A binder that approaches a charged protein surface must replace the water it displaces, finding partners for the polar groups while fitting against the nonpolar patches between them. The site considered here, a mixture of charged, polar and aromatic side chains on strands and loops, belongs to a membrane-bound inhibitor of c-type lysozyme from Microbulbifer. The binder is a nanobody. Nothing here rests on measurement: structures and effects alike are computed.

Target sequence: MRSLSFFSMLLGIGLIQACTMSAVPSKYQGHWAGDQESCSVSSSADSMTLASDRVLFTESSGQLMSSSQSDGNLHLIFNMQGEGETWRSEEVYSLNSGGQVLVRYTKNSTFKYFRCN

Starting nanobody: QVQLQESGGGLVQAGGSLRLSCAASGTIDYGYRTGWYRQAPGKEREFVATISRSGRAKYADSVKGRFTISRDNAKNTVYLQMNSLKPEDTAVYYCAVKSFEQGIPIYWGQGTQVTVSS

Predicted structure:
């Protein structure tokens, strides 16, 4: 076994840049729902879970690829998957001063969520 | 905002066939499903079939093998071929668009009546 294969495996870690980039800021993280009834149902429609490195919906999920803040809003890029499809989603999040209301802007839709306790 | 227009409903005898069409006013992108829900008198609206932009279909167990959903992206149109129709298929059929991110549809058509006589 040549030492070149050892460093070649380390160079394959050039994908490190994708693994170390960003996180969702903690004030945006949590369980969010479109109404209070959806907060009480674990598989509820209109619910969203934002974690540090991913987003979860009823029928889809996404791995965080980018997180940045601009003009008081949060800009997230996810690699999304669901039901055998994958797509990229570029999203903007606006959080009210109390941290209880979150507006999510996507290419085709705007969603208003309330924080679940 | 996408508008959905159903057509192709009607009266048919048991064992017969109908083809429903749903024309969308614009493109339905990846991450969305377009499909059909139905509501029989006195019952709640139920899922029938959906298809994604990539062509991946889902069916309710009650219609598998009898119904086929398909799409024509150039026409922004989704079709439901209904074969071997039964009286219990009698309902108003609604075209609907659902995102993978939400559990319920976000756009609905007005509905088209399908009546299957015995």
């Amino acid at each position: 076994m040549r030492s070149l294969s050892f460093f070649s495996m380390l160079l394959g870690i050039g994908l490190i840049q994708a693994c170390t980039m960003s996180a969702v800021p903690s004030k945006y993280q949590g369980h969010w729902a479109g109404d209070q009834e959806s907060c009480s149902v674990s598989s509820s429609a209109d619910s969203m879970t934002l974690a540090s490195d991913r987003v979860l919906f009823t029928e889809s999920s996404g791995q965080l690829m980018s997180s940045s803040q601009s003009d008081g809003n949060l800009h997230l890029i996810f690699n999304m998957q669901g039901e055998g499809e994958t797509w990229r989603s570029e999203e903007v999040y606006s959080l009210n001063s109390g941290g209880q209301v979150l507006v999510r802007y996507t290419k085709n839709s705007t969603f208003k969520y309330f924080r679940c306790n | 905002q996408v508008q959905l227009q159903e057509s192709g409903g009607g009266l048919v005898q048991a064992g017969g066939s109908l083809r429903l069409s749903c024309a969308a006013s614009g493109t339905i992108d990846y991450g969305y499903r377009t499909g059909w829900y139905r509501q029989a008198p006195g019952k709640e609206r139920e899922f029938v079939a959906t298809i994604s932009r990539s062509g991946r279909a889902k069916y309710a167990d009650s219609v598998k093998g009898r119904f086929t959903i398909s799409r024509d992206n150039a026409k922004n149109t989704v079709y439901l071929q209904m074969n071997s129709l039964k009286p219990e298929d009698t309902a108003v059929y609604y075209c609907a668009v659902k995102s993978f991110e939400q559990g319920i549809p976000i756009y609905w058509g007005q509905g088209t009546q399908v009546t299957v006589s015995s």

Residues are numbered sequentially along each chain rather than by an antibody scheme. Every change is made in the binder and compared with the baseline, the best design so far. The first baseline is the starting nanobody, which has no reliably modelled position on the target.

In trial 1, binding after the change of tyrosine 32 to histidine, in CDR1, is predicted to be about the same. The histidine only grazes the target's Asn108, and the tyrosine has no dependable contacts for comparison. The change is set aside.

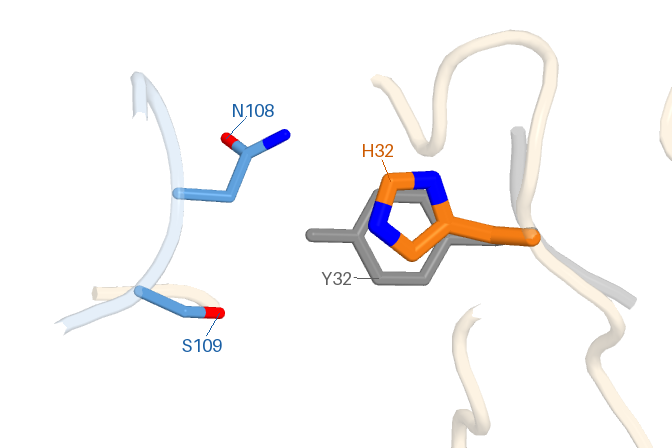
Tyrosine 32 to histidine near the target's Asn108 and Ser109, with the old side chain gray, the new one orange and target residues blue. In every panel, a dashed line is a polar contact in that particular model; the discussion ignores those that don't recur across predictions.

Trial 2 changes serine 52 to tyrosine in CDR2 and lysine 98 to glutamine in CDR3, and the computed result is much tighter binding. The binder now takes up a defined position. Tyr52 hydrogen-bonds to the target's Glu59 and rests against its Glu83, plausibly because tyrosine offers both a far-reaching hydroxyl and a broad ring. Gln98 makes no lasting contact. The credit cannot be divided here, and both changes enter the baseline.

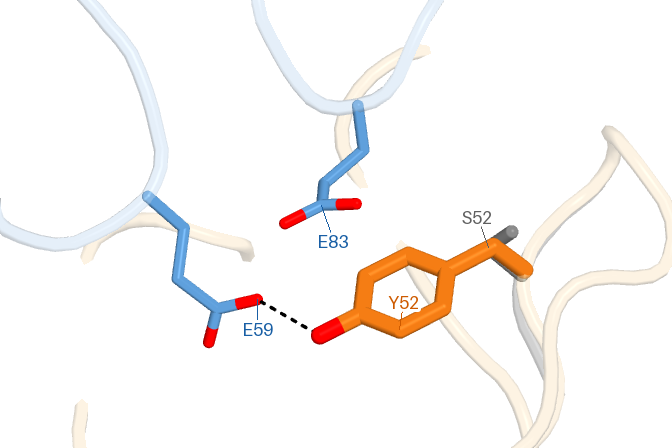
Serine 52 to tyrosine beside the target's Glu59 and Glu83, with the old binder laid onto the new pose.

In trial 3, changing glycine 31 to phenylalanine in CDR1 and phenylalanine 100 to tyrosine in CDR3 is expected to weaken binding greatly. The backbone of Gly31 hydrogen-bonds to the target's Glu85, while Phe100 nestles among the target's Glu59, Ser60, Gly82, Glu83, Glu85 and Trp87. The variant docks differently, with Phe31 making no stable contact and Tyr100 lying against the target's Ala45 and Thr58. Either the added ring or the added hydroxyl may be hard to accommodate. Neither is kept.

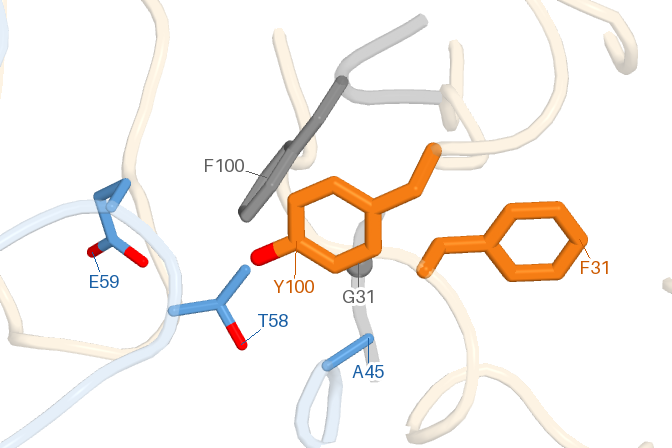
Phenylalanine 100 to tyrosine and glycine 31 to phenylalanine, with the target's Ala45, Thr58 and Glu59 and the old binder laid onto the new pose.

Trial 4 combines aspartate 29 to glutamate in CDR1 with glutamate 101 to aspartate in CDR3, and the predicted verdict is an improved binder. Glu29 retains the salt bridge to the target's Lys107 and the hydrogen bond to its Asn108, and now also lies along the lysine, perhaps thanks to its extra methylene. Asp101, like the glutamate before it, touches the target's Phe57 and pairs with its Arg104, close to the like charge of its Glu91. Both changes join the baseline, their separate effects unknown.

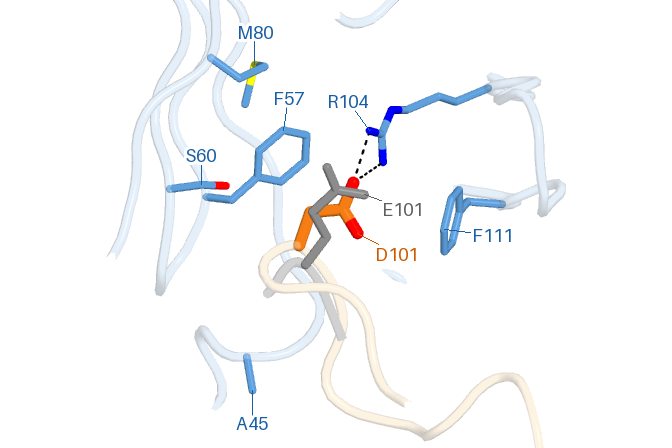
Glutamate 101 to aspartate among the target's Ala45, Phe57, Ser60, Met80, Arg104 and Phe111.

In trial 5, binding after glutamine 102 to histidine, in CDR3, is predicted to be stronger. Both side chains lie against the target's Phe111, so the gain brings no new partner. A flat imidazole may simply fit the aromatic ring better than a flexible amide does. His102 is carried forward.

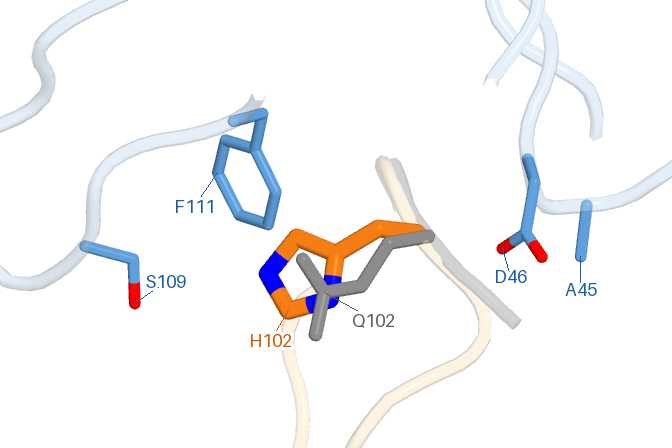
Glutamine 102 to histidine near the target's Ala45, Asp46, Ser109 and Phe111.

Trial 6 changes tyrosine 32 to serine, and computed binding is essentially unaltered. The tyrosine's hydrogen bond to the target's Asn108 disappears, and the serine merely brushes its Glu85. The binder's Tyr52 also stops leaning on the target's Glu59. Neither lost contact seems essential, and the baseline stands.

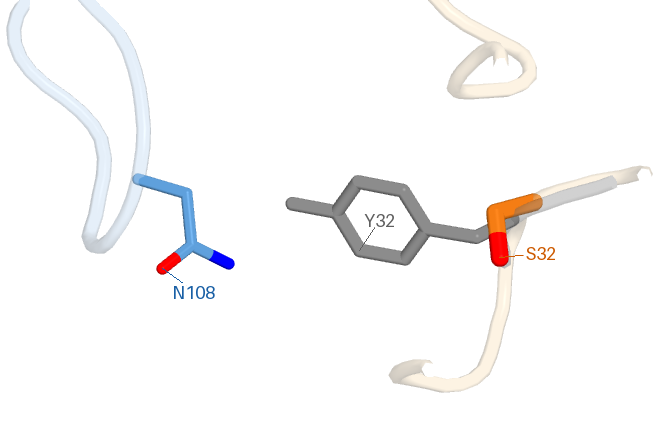
Tyrosine 32 to serine beside the target's Asn108.

In trial 7, returning glutamine 98 to lysine is expected to weaken binding. Unlike the glutamine, the lysine engages the target, forming a salt bridge with Glu59, while the binder's Tyr52 loses its packing there. The contacts do not readily explain the decline, though the binder's Arg33 already pairs with that glutamate and another cation may crowd it. Gln98 stays, and the result suggests that it contributed in trial 2.

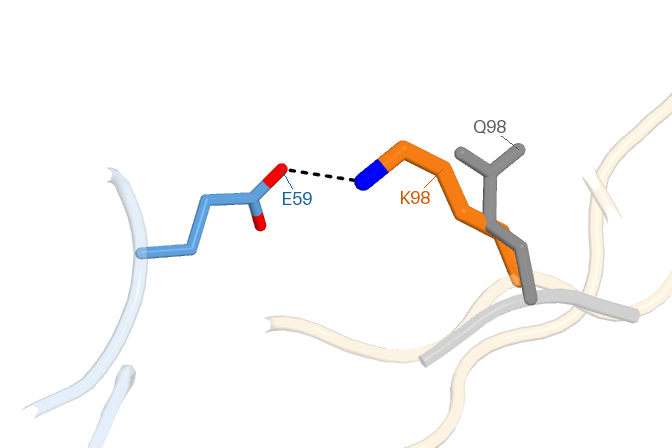
Glutamine 98 to lysine beside the target's Glu59.

Trial 8 pairs arginine 33 to tyrosine in CDR1 with arginine 56 to lysine in CDR2, and the predicted verdict is a badly impaired binder. Lys56 preserves the salt bridge to the target's Glu83. Tyr33 touches and hydrogen-bonds to the target's Glu59 but cannot offset its charge as arginine does. The binder's Phe100 gains a backbone hydrogen bond to the target's Ser60, while Gly103 loses one to the target's Asp46 and Tyr52 loses its packing against Glu59. The lost ion pair is the likelier cause. Both changes are dropped.

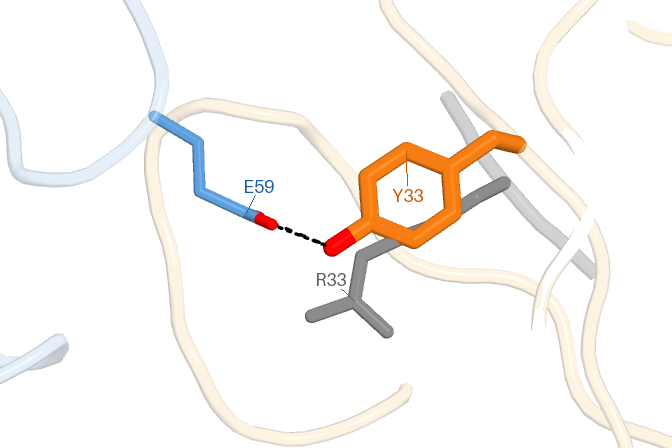
Arginine 33 to tyrosine beside the target's Glu59.

In trial 9, binding after glycine 31 to leucine and histidine 102 to tryptophan is predicted to be far weaker. The binder can no longer be placed reliably, leaving no assurance of Gly31's hydrogen bond to the target's Glu85 or of His102's contact with its Phe111. Both changes add bulk, and either could spoil the fit. The baseline is retained.

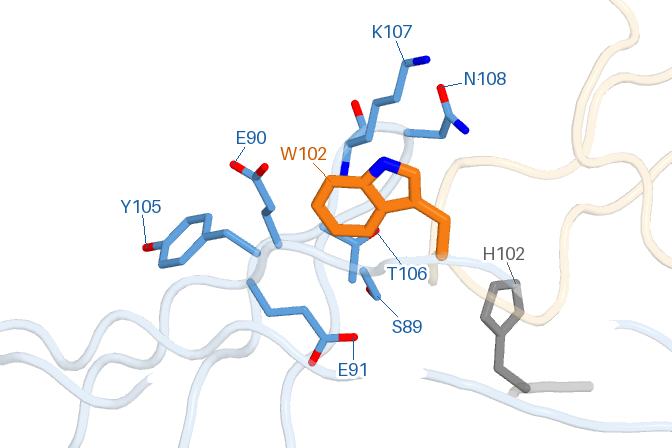
Histidine 102 to tryptophan, with the variant laid onto the earlier design's pose near the target's Ser89 to Glu91 and Tyr105 to Asn108.

Trial 10 changes arginine 33 to tyrosine and histidine 102 to asparagine, and computed binding is much weaker. A hydrogen bond again replaces the salt bridge to the target's Glu59, while Asn102 still touches its Phe111. The binder's Lys58 takes up a salt bridge with Glu59, and Asp101 moves clear of the target's Glu91. These apparent benefits accompany the loss of Gly31's hydrogen bond and of Tyr52's packing against Glu59. Neither change is kept, and the blame cannot be apportioned.

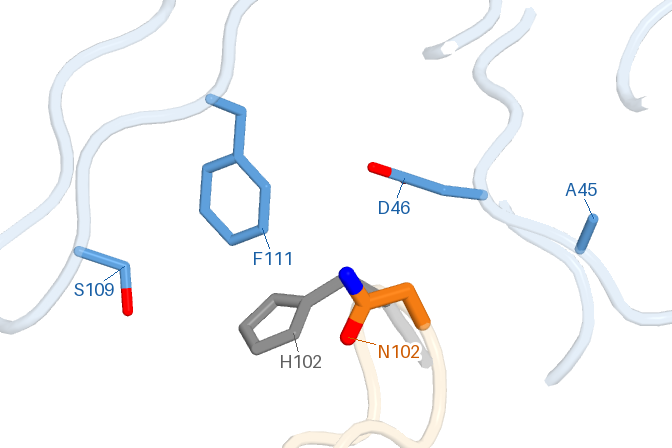
Histidine 102 to asparagine near the target's Ala45, Asp46, Ser109 and Phe111.

In trial 11, changing tyrosine 30 to phenylalanine in CDR1 and tyrosine 52 to arginine is expected to weaken binding sharply. Phe30 keeps the tyrosine's contacts with the target's Glu85 and Trp87. Arg52 abandons the target's Glu59 for salt bridges with its Glu83 and Glu85 and a hydrogen bond to the Glu83 backbone. The binder's Arg53 loses its hold on Glu85, and Glu29 its bond to the target's Asn108, although His102 and Ile106 gain contacts with the target's Asp46 and Phe111, respectively. The new arginine may merely displace its neighbour, but the missing hydroxyl at 30 could also matter. Both tyrosines stay.

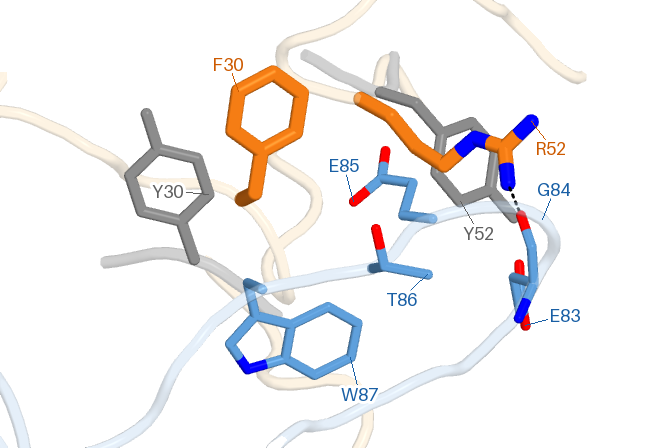
Tyrosine 52 to arginine and tyrosine 30 to phenylalanine along the target's Glu83 to Trp87, with the old binder laid onto the new pose.

Trial 12 combines arginine 53 to lysine in CDR2 with histidine 102 to asparagine, and the predicted verdict is a much poorer binder. Lys53 still touches the target's Glu85 but lacks the arginine's salt bridge. Asn102 leaves the target's Phe111 to hydrogen-bond with its Asp46, which loses its bond to the binder's Gly103. Either disturbance could be responsible, and neither change is adopted.

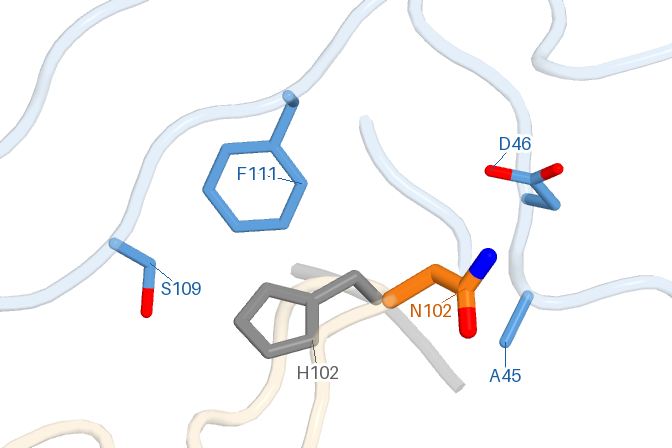
Histidine 102 to asparagine, with the target's Ala45, Asp46, Ser109 and Phe111.

In trial 13, binding after arginine 56 to lysine alone is predicted to be about the same. Either cation pairs with the target's Glu83. Arg56 remains in the baseline, and this tolerance points to the change at 33 as the main liability in trial 8.

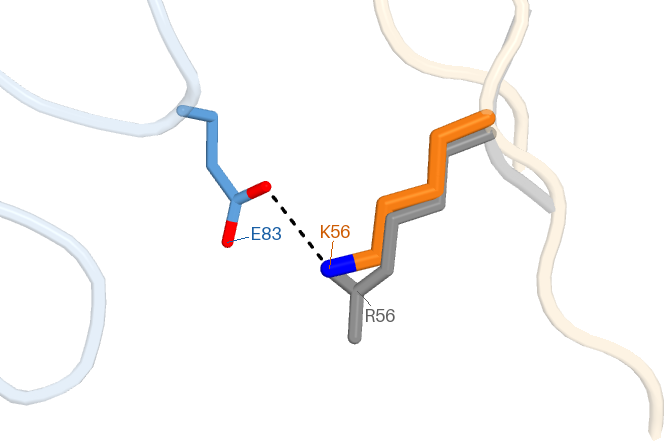
Arginine 56 to lysine beside the target's Glu83.

Trial 14 changes glutamate 29 to tyrosine, and computed binding is far weaker. The salt bridge to the target's Lys107 and the hydrogen bond to its Asn108 give way to glancing contact. At the target's Glu59, the binder's Arg33 gains packing as Tyr52 loses it. Since aspartate and glutamate both engage the lysine, negative charge appears to be what position 29 needs. Glu29 stays.

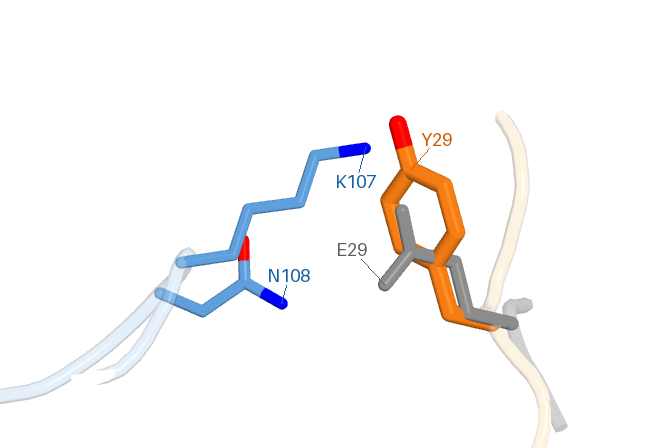
Glutamate 29 to tyrosine beside the target's Lys107 and Asn108.

In trial 15, changing isoleucine 106 and tyrosine 107, both in CDR3, to serine is expected to weaken binding greatly. Ile106 only skims the target's Asn108 and Ser109, while Tyr107 hydrogen-bonds to that asparagine; neither serine keeps a lasting contact. Among other shifts, the binder's Arg53 trades its salt bridge with the target's Glu85 for a backbone hydrogen bond. So large a decline suggests that one or both bulky residues also support the loop. Both are retained.

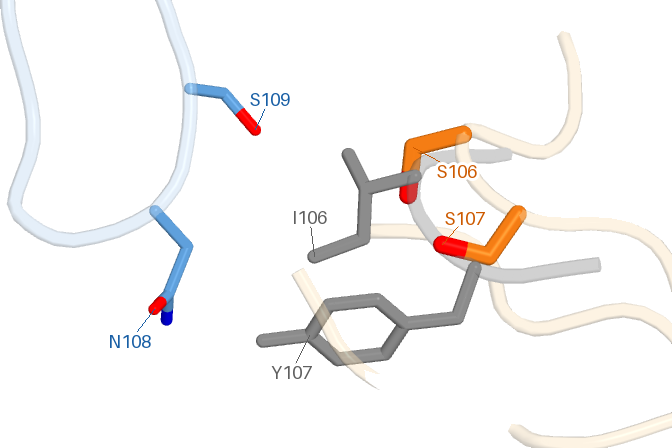
Isoleucine 106 and tyrosine 107 to serine near the target's Asn108 and Ser109.

Trial 16 changes phenylalanine 100 to isoleucine, and the predicted verdict is a severely impaired binder. The isoleucine still meets the target's Gly82 and Trp87 and gains a backbone hydrogen bond to its Ser60, but no longer covers its Glu59, Glu83 and Glu85. The binder's Arg53 again loses its salt bridge, and a new one between Lys58 and the target's Glu83 evidently does not compensate. A branched side chain seems unable to fill the space of the flat ring. Phe100 stays.

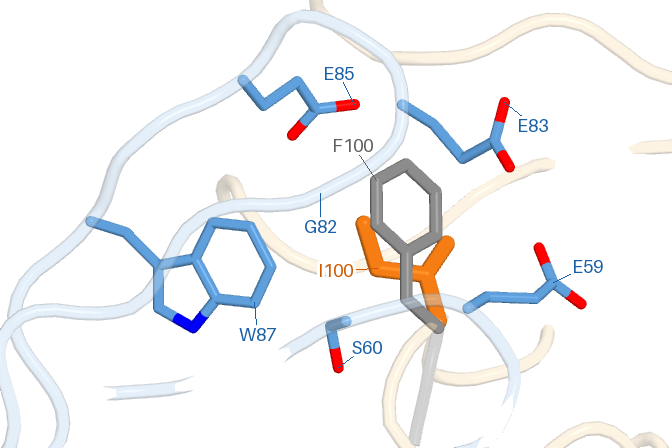
Phenylalanine 100 to isoleucine among the target's Glu59, Ser60, Gly82, Glu83, Glu85 and Trp87.

In trial 17, binding after histidine 102 to asparagine alone is predicted to be far weaker. Contact with the target's Phe111 persists, but the binder's Gly103 loses its backbone hydrogen bond to the target's Asp46. The small amide may seat the loop less well than a ring. This change could account for the declines in trials 10 and 12, so the latter proves little about Arg53. His102 remains.

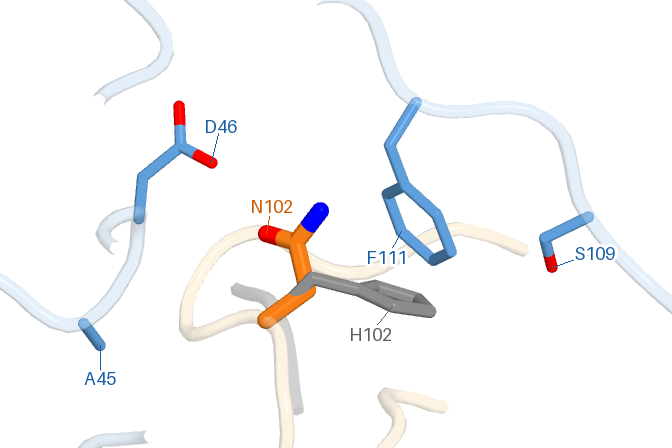
Histidine 102 to asparagine beside the target's Ala45, Asp46, Ser109 and Phe111.

Trial 18 returns aspartate 101 to glutamate and histidine 102 to glutamine, and computed binding is weaker. Glu101 keeps the target's Phe57, Arg104 and Glu91 as neighbours, and Gln102 still meets its Phe111, so the contacts do not explain the difference. The result agrees with trial 5 without establishing a separate benefit for Asp101. The baseline holds.

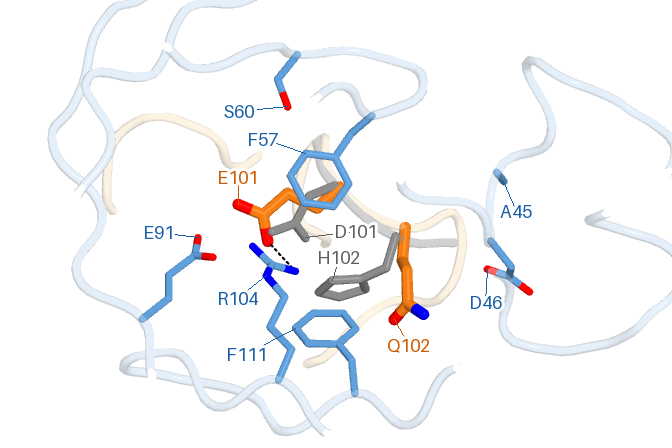
Aspartate 101 to glutamate and histidine 102 to glutamine among the target's Ala45, Asp46, Phe57, Ser60, Glu91, Arg104 and Phe111.

The best design overall is that of trial 5, carrying Glu29, Tyr52, Gln98, Asp101 and His102. Its interface is modelled with confidence, and it is predicted to bind far better than the starting nanobody.

Final nanobody: QVQLQESGGGLVQAGGSLRLSCAASGTIEYGYRTGWYRQAPGKEREFVATIYRSGRAKYADSVKGRFTISRDNAKNTVYLQMNSLKPEDTAVYYCAVQSFDHGIPIYWGQGTQVTVSS

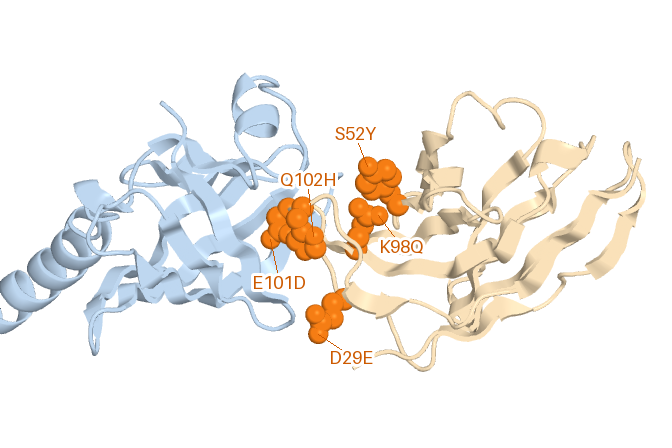
The whole final complex, with the target pale blue, the binder pale orange and the side chains that differ from the start as orange spheres.

The predictions favor a binder that meets this target with aromatic rings surrounded by matched charges. Phenylalanine at 100 covers the patch around the target's Gly82 and Trp87, with the binder's Tyr30 alongside, and histidine at 102 suits the target's Phe111 better than either amide. The target's Glu59, Glu85 and Glu83 are answered by the binder's Arg33, Arg53 and Arg56, respectively, with lysine serving equally at 56 and Tyr52 spanning Glu59 and Glu83. Acidic side chains belong at 29 and 101, opposite the target's Lys107 and Arg104. Position 32 is tolerant, and neutral glutamine is preferred to lysine at 98.

The predictions argue against removing the charge at 29 or 33 and against isoleucine at 100 or asparagine at 102. Less firmly, because these changes come in pairs, they discourage enlarging Gly31, placing arginine at 52 or trimming Ile106 and Tyr107. Even on so acidic a surface, an extra cation is not favored where the glutamate it reaches already has a partner.